# Reading a nanobody interface on an archaeal tRNA methyltransferase

Start with an aspartate. It sits in a short loop between a helix and a strand, and it gives a binder something definite to answer: a negative charge beside exposed backbone. The protein is tRNA (cytidine(56)-2'-O)-methyltransferase from Archaea, and the sequence used here may be one domain of it. The binder is a nanobody.

Target: MRIEVLRLGHRFARDKRISTHLGLVSRAFGADKLVMDVHDPHVEDSIQQVVSEWGGSFTVSSTIDWRKYIRDFDGDSIHLTMYGININKAPELALSGNRDKLVVLGGKKVPSEVYQLADYNIAVGNQPHSEVAALAVYLDRLYKGLELDKEFGGGKKIIPQEHGKRVEG

Starting binder: QVQLVESGGGLVQPGGSLRLSCAASGSISSMKIVGWYRQAPGEQRESVASMKRTGSTNYADSVKGRFTISRDNAKNTVALQMNSLKPEDTAVYYCHAYTVEGESASLYWGQGTQVTVSS

Modelled complex:
């Protein structure tokens, strides 16, 4: 199963931190790719730096036509929105590993067309909160927690400690 | 508000066939996703087959090649043709619809129809 994350509505002045965090969460929680609707080299370079140091095959890119990207994706498209069907009541297909997933996120004002283009509109709770949290919870539900045991094989590695910090590499 | 009513369940021997039908109060062709779920006693409800408004279908691995989902816009029904039935197909089968109007998404379920496969 391949998982891609599409973030809509990236703003150069205001969204570098959140788009970078979405990339890092996407990687750490088992997704394969972040796609943005705007090319921002600072965000892309920041994510690529993490991949080069900590390992894995995660990629980041942009698209000039996000409507076509959603429409043409070979798999299920999942729009994470607080207005969607609660994840605890969601159709099993939105949470199953039988098809590839495109997880669609947006800032405050995604076009309403996204609700029609995506196969499912899912709420990680029907309350306002962070899209980073929604992504993490959705991915964890999809992988049933097993993604958190993934090994990345990078030059740097955390060695878990009961007390303190240990990094090798 | 959409109502879904299943029919066509029953008792059948292994290797037999059944056709389930789901009648809808709303237009089936306008629903974003229609499909069939099943639940055996003590188990979670699982997806069996689904069809997007575009006609794209999806099947559970356990039923691929044996089950076929279809829709009939003239009769306003969704059907599940079930062939080569096995005892493990025994469950309550539910018709399901997912709709989106503007930005409002809704799920609808039928009451279910029992399918029993036994020798």
């Amino acid at each position: 199963m391949r998982i891609e994350v599409l973030r809509l509505g990236h703003r150069f002045a205001r969204d570098k931190r959140i788009s970078t965090h979405l990339g890092l969460v996407s990687r750490a929680f088992g997704a394969d790719k972040l796609v943005m609707d705007v090319h921002d080299p600072h965000v892309e370079d920041s994510i690529q730096q993490v991949v080069s140091e900590w390992g894995g095959s995660f990629t980041v890119s942009s698209t000039i036509d996000w409507r076509k990207y959603i429409r043409d994706f070979d798999g299920d498209s999942i729009h994470l929105t607080m207005y969607g069907i609660n994840i605890n009541k969601a159709p099993e297909l939105a949470l199953s590993g039988n098809r590839d997933k495109l997880v669609v996120l947006g800032g405050k004002k995604v076009p309403s067309e996204v609700y029609q283009l995506a196969d499912y509109n899912i709420a990680v709770g029907n309350q306002p909160h962070s899209e980073v949290a929604a992504l993490a919870v959705y991915l964890d539900r999809l992988y049933k927690g097993l993604e958190l045991d993934k090994e990345f094989g990078g030059g740097k590695k955390i060695i878990p400690q009961e007390h303190g910090k240990r990094v090798e590499g | 508000q959409v109502q879904l009513v299943e029919s066509g369940g029953g008792l059948v021997q292994p290797g037999g066939s059944l056709r389930l039908s789901c009648a809808a109060s709303g237009s089936i062709s306008s629903m974003k996703i229609v499909g069939w779920y099943r639940q055996a006693p003590g188990e979670q409800r699982e997806s069996v087959a689904s069809m997007k408004r575009t006609g794209s279908t999806n099947y559970a691995d356990s039923v691929k090649g044996r089950f076929t989902i279809s829709r009939d816009n003239a009769k306003n029904t969704v059907a599940l043709q079930m062939n080569s039935l096995k005892p493990e197909d025994t469950a309550v089968y539910y018709c399901h619809a997912y709709t989106v109007e503007g930005e409002s998404a809704s799920l609808y379920w039928g009451q279910g129809t029992q399918v029993t496969v036994s020798s």

Numbering is sequential along each chain. The aspartate is D119 of the target. In the starting model the binder's K52 forms a salt bridge with it, and K32 lies against it while hydrogen-bonding to the backbone of the target's Q116 and A118. Around this point, the binder's CDR3 runs along the target's S112, Y115, Q116, Y120 and N121, and its framework residues Y37 and S47 meet the target's E92 and L93.

Nothing here was measured in a laboratory: the structures are computed, and each effect is called from how a structure prediction model rates the interface. Each step changes the template, meaning the best design so far. Try to guess each outcome before reading on.

## Step 1: I33V/A105P

I33, in CDR1, rests against the target's D119 and Y120. A105, in CDR3, touches I85. The first replacement trims a greasy side chain slightly; the second puts a rigid ring in a loop.

Verdict on I33V/A105P: stabilizing for binding, as predicted. The pair becomes the template. V33 keeps Y120 but loses D119, while P105 reaches G84, I85 and N121. The wider contact at 105 is a plausible reason, though the two replacements are not separated here.

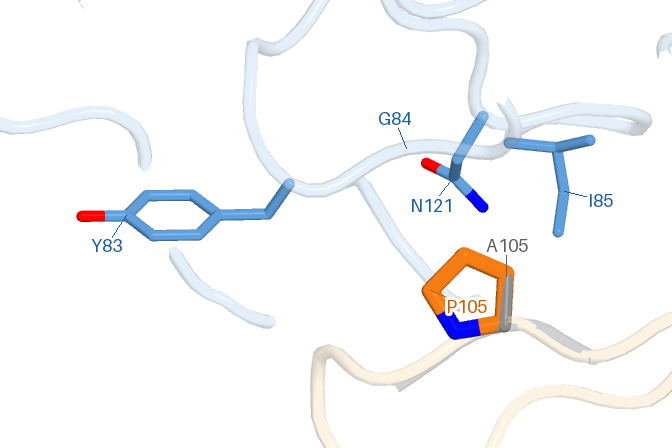
A105P, with the old side chain in gray, the new one in orange and the target's Y83, G84, I85 and N121 in blue. Throughout, dashed lines are the polar contacts of just the one model drawn; the discussion ignores those that don't recur across predictions.

## Step 2: E101V

E101 is a CDR3 acid that only grazes the target's Q116. Valine removes its charge and makes it shorter.

The E101V change seems to do nothing to predicted binding, and the template stays as it was. V101 grazes Q116 just as lightly. A side chain with so little contact probably has little to lose.

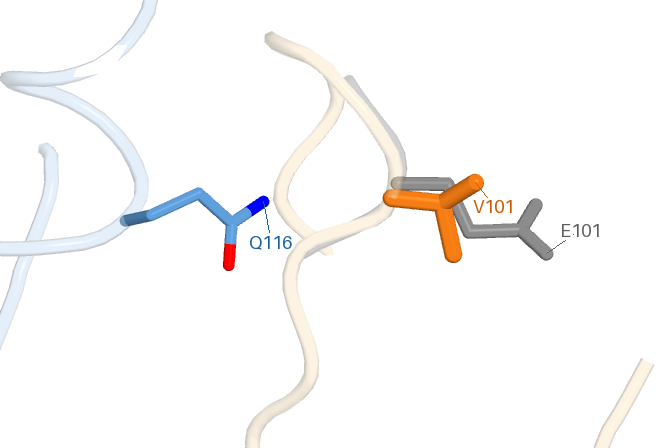
E101V beside the target's Q116.

## Step 3: N58L

N58, in CDR2, lies against the target's R99. Leucine exchanges a polar amide for a purely nonpolar side chain.

What N58L does to predicted binding is leave it about as it is, so the template is kept. L58 touches G97 as well as R99. Elsewhere, Y37 loses its hydrogen bond to the backbone of E92, and S47 loses both its backbone hydrogen bond to E92 and its contact with L93. Gain and loss may roughly cancel.

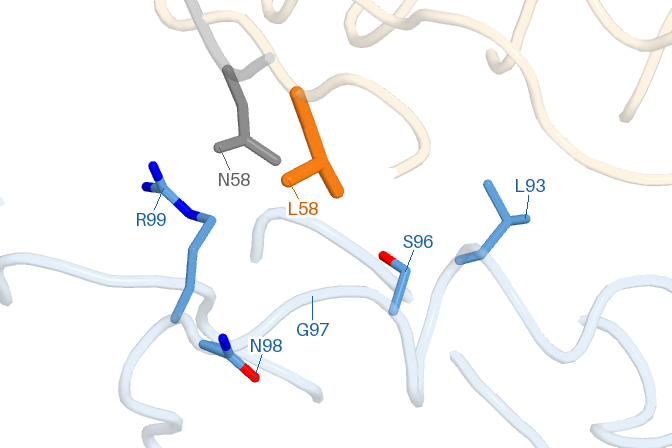
N58L near the target's L93, S96, G97, N98 and R99.

## Step 4: T99S/P105A

T99, in CDR3, has no lasting contact with the target. P105 touches the target's G84, I85 and N121. Serine is a slightly smaller hydroxyl residue; alanine strips away the proline ring.

Verdict on T99S/P105A: destabilizing for binding, as predicted. The template is unchanged. S99 still makes no lasting contact, and A105 keeps only I85. The smaller surface at 105 is the likelier cause, but the pairing leaves that unproven.

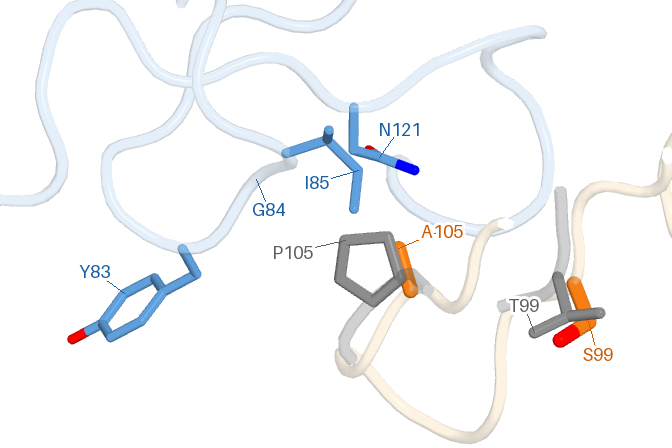
P105A and T99S, with the target's Y83, G84, I85 and N121.

## Step 5: Y98G

Y98, in CDR3, lies against the target's Y120 and hydrogen-bonds to N121, including its backbone. Glycine removes the whole side chain.

The Y98G change seems to hurt predicted binding badly, and the template stays. The model no longer places this residue with confidence, so no new contacts can be read. Since this is a single replacement, the loss belongs to position 98. Glycine offers neither an aromatic ring nor a hydroxyl, which probably explains it.

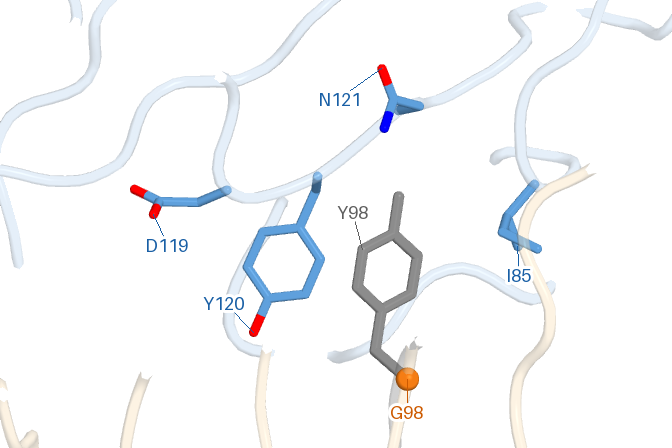
Y98G laid onto the earlier design's pose, near the target's I85, D119, Y120 and N121.

## Step 6: K32R/S106A

K32, in CDR1, hydrogen-bonds to the backbone of the target's Q116 and A118. S106, in CDR3, makes slight contact with I85. Arginine keeps the positive charge at 32; alanine drops a hydroxyl at 106.

What K32R/S106A does to predicted binding is weaken it, by a large margin. The template is retained. Yet R32 keeps both backbone partners, adds that of Y115 and lies against Q116, while A106 still makes slight contact with I85. These contacts don't explain the result, and neither replacement can be blamed alone.

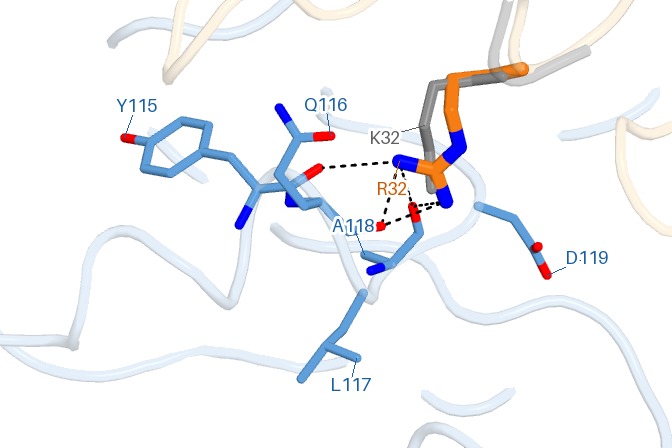
K32R near the target's Y115, Q116, L117, A118 and D119.

## Step 7: P105V

P105 touches the target's G84, I85 and N121. Valine is also nonpolar, but has no ring tying its side chain to the backbone.

Verdict on P105V: strongly destabilizing for binding, as predicted. The template stands. V105 touches the same three residues, so local contact is not the issue. Farther away, Y37 loses its hydrogen bond to the backbone of E92, S47 loses L93, and L107 loses P91. Perhaps proline's rigidity helps hold the loop in shape.

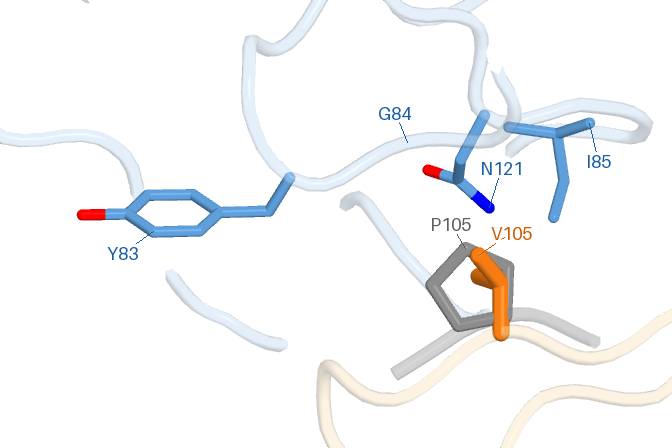
P105V with the target's Y83, G84, I85 and N121.

## Step 8: V33R/N58L

V33 rests against the target's Y120, and N58 against R99. Arginine brings length and positive charge to 33, while leucine returns at 58, now in different company.

The V33R/N58L change seems to help predicted binding, and the pair becomes the template. R33 hydrogen-bonds to Y120 and lies along L93; L58 meets L93 and R99. In exchange, Y37 loses the backbone of E92, and K52 loses both the backbone of G75 and its salt bridge with D76. Because N58L alone was about neutral on the earlier template, R33 or the combination may matter more, possibly through the new polar contact.

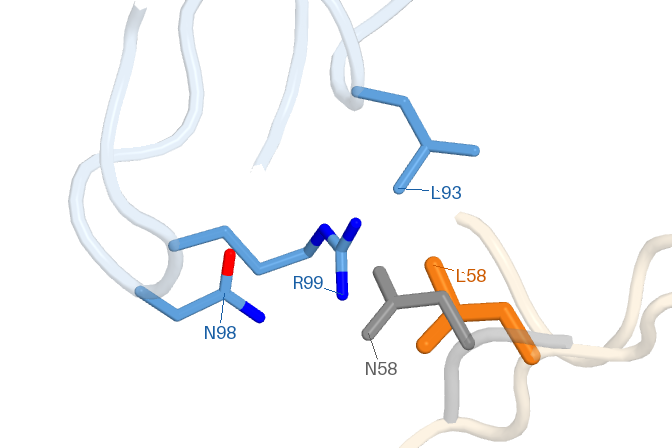
N58L near the target's L93, N98 and R99.

## Step 9: E101V

The same replacement is tried on the new template, where E101 again only skims the target's Q116.

What E101V does to predicted binding is leave it about as it is. The template does not change. V101 skims Q116 as before, and the binder's H96 gains contact with P91. Position 101 again looks too lightly engaged for its charge to matter much.

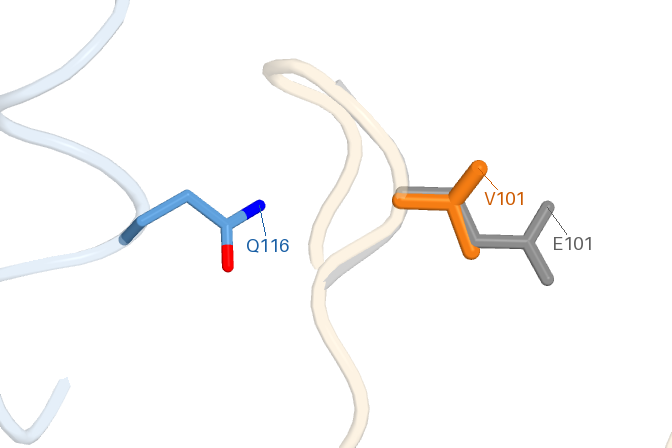
E101V on the later template, beside the target's Q116.

## Step 10: Y98T/V100Q

Y98 covers the target's Y120 and hydrogen-bonds to N121. V100 rests against Y115 and Q116, and its backbone hydrogen-bonds to Q116. Threonine keeps a hydroxyl but no ring; glutamine puts a polar amide where valine was.

Verdict on Y98T/V100Q: strongly destabilizing for binding, as predicted. The template holds. Neither new residue is placed confidently. Losing the aromatic ring at 98 is a likely contributor, in line with Y98G, but the share due to V100Q is unknown.

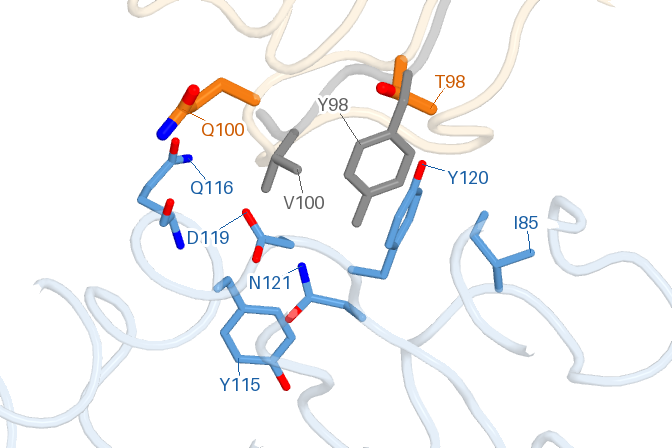
V100Q and Y98T laid onto the earlier design's pose, near the target's I85, Y115, Q116, D119, Y120 and N121.

## Step 11: G102L/E103F

G102 hydrogen-bonds through its backbone to the target's Q116. E103 lies against S112 and Y115. Both replacements add nonpolar bulk to CDR3.

The G102L/E103F change seems to hurt predicted binding badly, so the template remains. L102 touches S112 but gives up the bond to Q116; F103 keeps S112 and Y115. R53 gains a hydrogen bond to Q116, which evidently does not compensate. The lost backbone bond may be part of the cause, though the pair cannot be split.

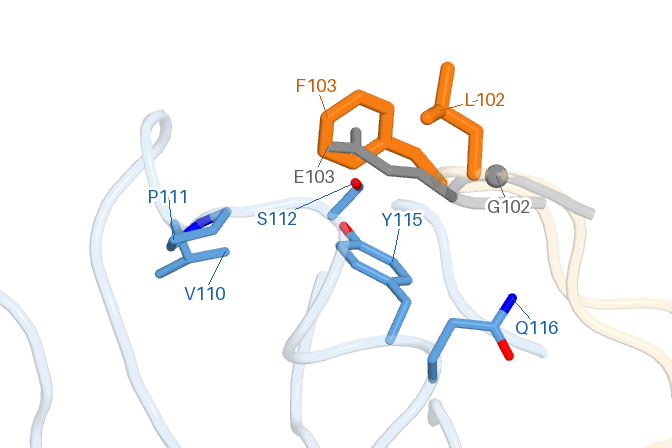
E103F and G102L near the target's V110, P111, S112, Y115 and Q116.

## Step 12: S50L/K52I

S50, in CDR2, makes only marginal contact with the target's L93. K52 forms the salt bridge with D119. Leucine enlarges position 50; isoleucine removes the charge at 52.

What S50L/K52I does to predicted binding is weaken it severely, and the template is kept. The model cannot settle either new residue against the target. Isoleucine cannot pair with an acid, so the lost salt bridge is a reasonable suspect, with S50L not cleared.

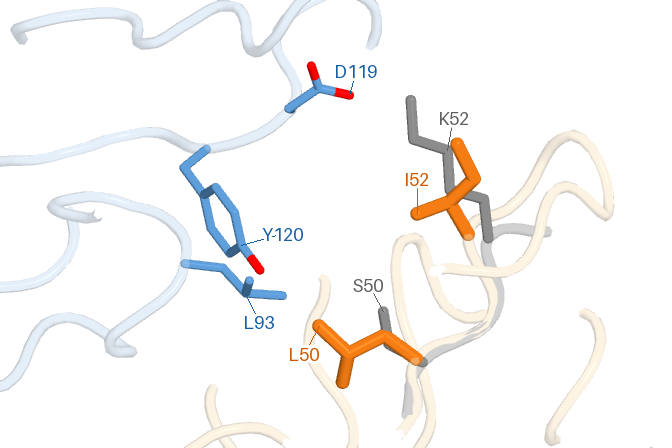
K52I and S50L laid onto the earlier design's pose, near the target's L93, D119 and Y120.

## Step 13: R33E/R53G

R33 lies along the target's L93 and hydrogen-bonds to Y120. R53, in CDR2, comes only marginally near Q116. Glutamate reverses the charge at 33; glycine empties position 53.

Verdict on R33E/R53G: destabilizing for binding, as predicted. The template survives. E33 still bonds to Y120 and rests against it, but loses L93; G53 has no lasting contact. Y37 regains the backbone of E92, S47 shifts from L93 to E92, K52 regains D76, and L58 loses R99. Negative charge may suit a surface containing E92 and D119 poorly, but R53G could contribute.

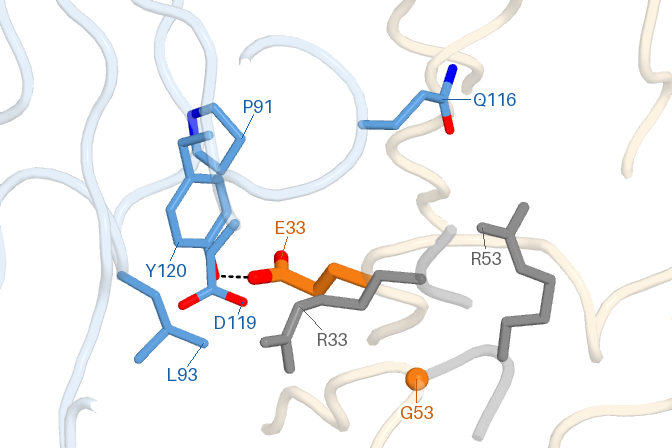
R33E and R53G near the target's P91, L93, Q116, D119 and Y120.

## Step 14: S50K/E103Y

S50 sits at the edge of the target's L93, and E103 lies against S112 and Y115. Lysine brings length and charge to 50; tyrosine replaces an acid with an aromatic ring at 103.

The S50K/E103Y change seems to hurt predicted binding badly, leaving the template in place. Neither new side chain has a trustworthy position. Lysine's charge gains nothing from nonpolar L93, which may count against it, but E103Y is equally open to blame.

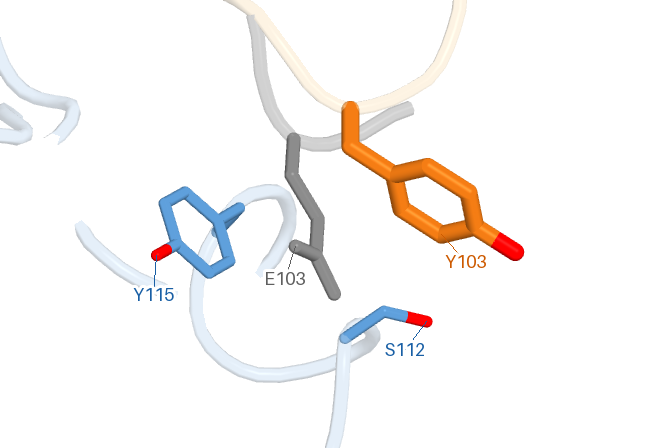
E103Y laid onto the earlier design's pose, near the target's S112 and Y115.

## Step 15: S50T

S50 again makes marginal contact with the target's L93. Threonine keeps the hydroxyl and adds one methyl group.

What S50T does to predicted binding is strengthen it, and it joins the template. T50 touches L93 no more than serine did, but the neighboring S47 gains a hydrogen bond to E92. A small, still polar side chain may be what this position tolerates.

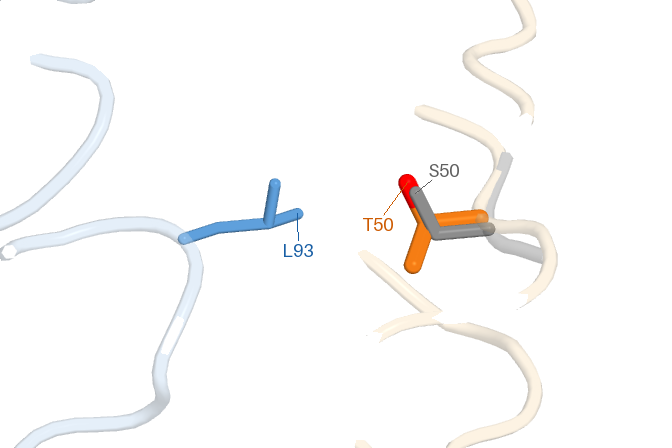
S50T beside the target's L93.

## The final design

The best design carries I33R, S50T, N58L and A105P, and is predicted to bind far better than the start.

Final binder: QVQLVESGGGLVQPGGSLRLSCAASGSISSMKRVGWYRQAPGEQRESVATMKRTGSTLYADSVKGRFTISRDNAKNTVALQMNSLKPEDTAVYYCHAYTVEGESPSLYWGQGTQVTVSS

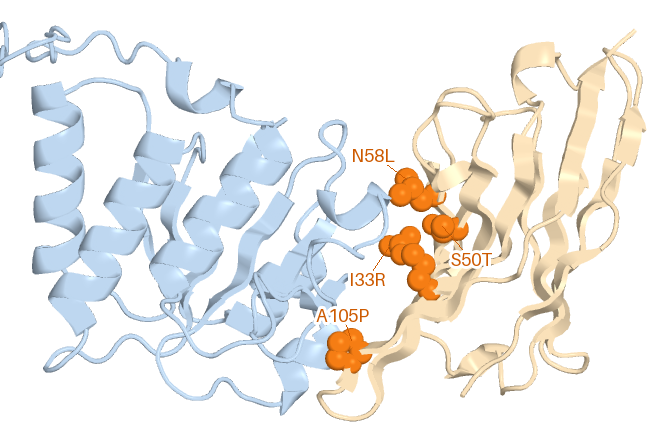
The whole final complex, with the target in pale blue, the binder in pale orange and the side chains that differ from the start as orange spheres.

## What this target wants from a binder

The predictions favor an aromatic, hydrogen-bonding residue at 98, facing the target's Y120 and N121. This is the clearest lesson: glycine alone fails badly there, and threonine fails in company.

Near D119, they favor positive charge. K52 supplies the salt bridge, and K32 reaches the backbone of Q116 and A118. Changes at both positions fare badly, though always with a partner. At 33, arginine appears in the best design and glutamate in a weaker one, again in pairs.

Position 105 favors proline. Valine alone is much worse despite equal local contact, so similar greasiness is not enough. Position 50 favors threonine; larger leucine and lysine appear only in failing pairs. Leucine at 58 is acceptable alone and sits in the best design beside R33.

Along Q116, S112 and Y115, the safer course is to keep V100, G102 and E103, whose individual weights remain untested. Position 101 looks free to vary between glutamate and valine. Avoid stripping the ring from 98, loosening 105, or adding bulk to CDR3 merely to gain contact. None of this shows that the design really binds; that still needs an experiment.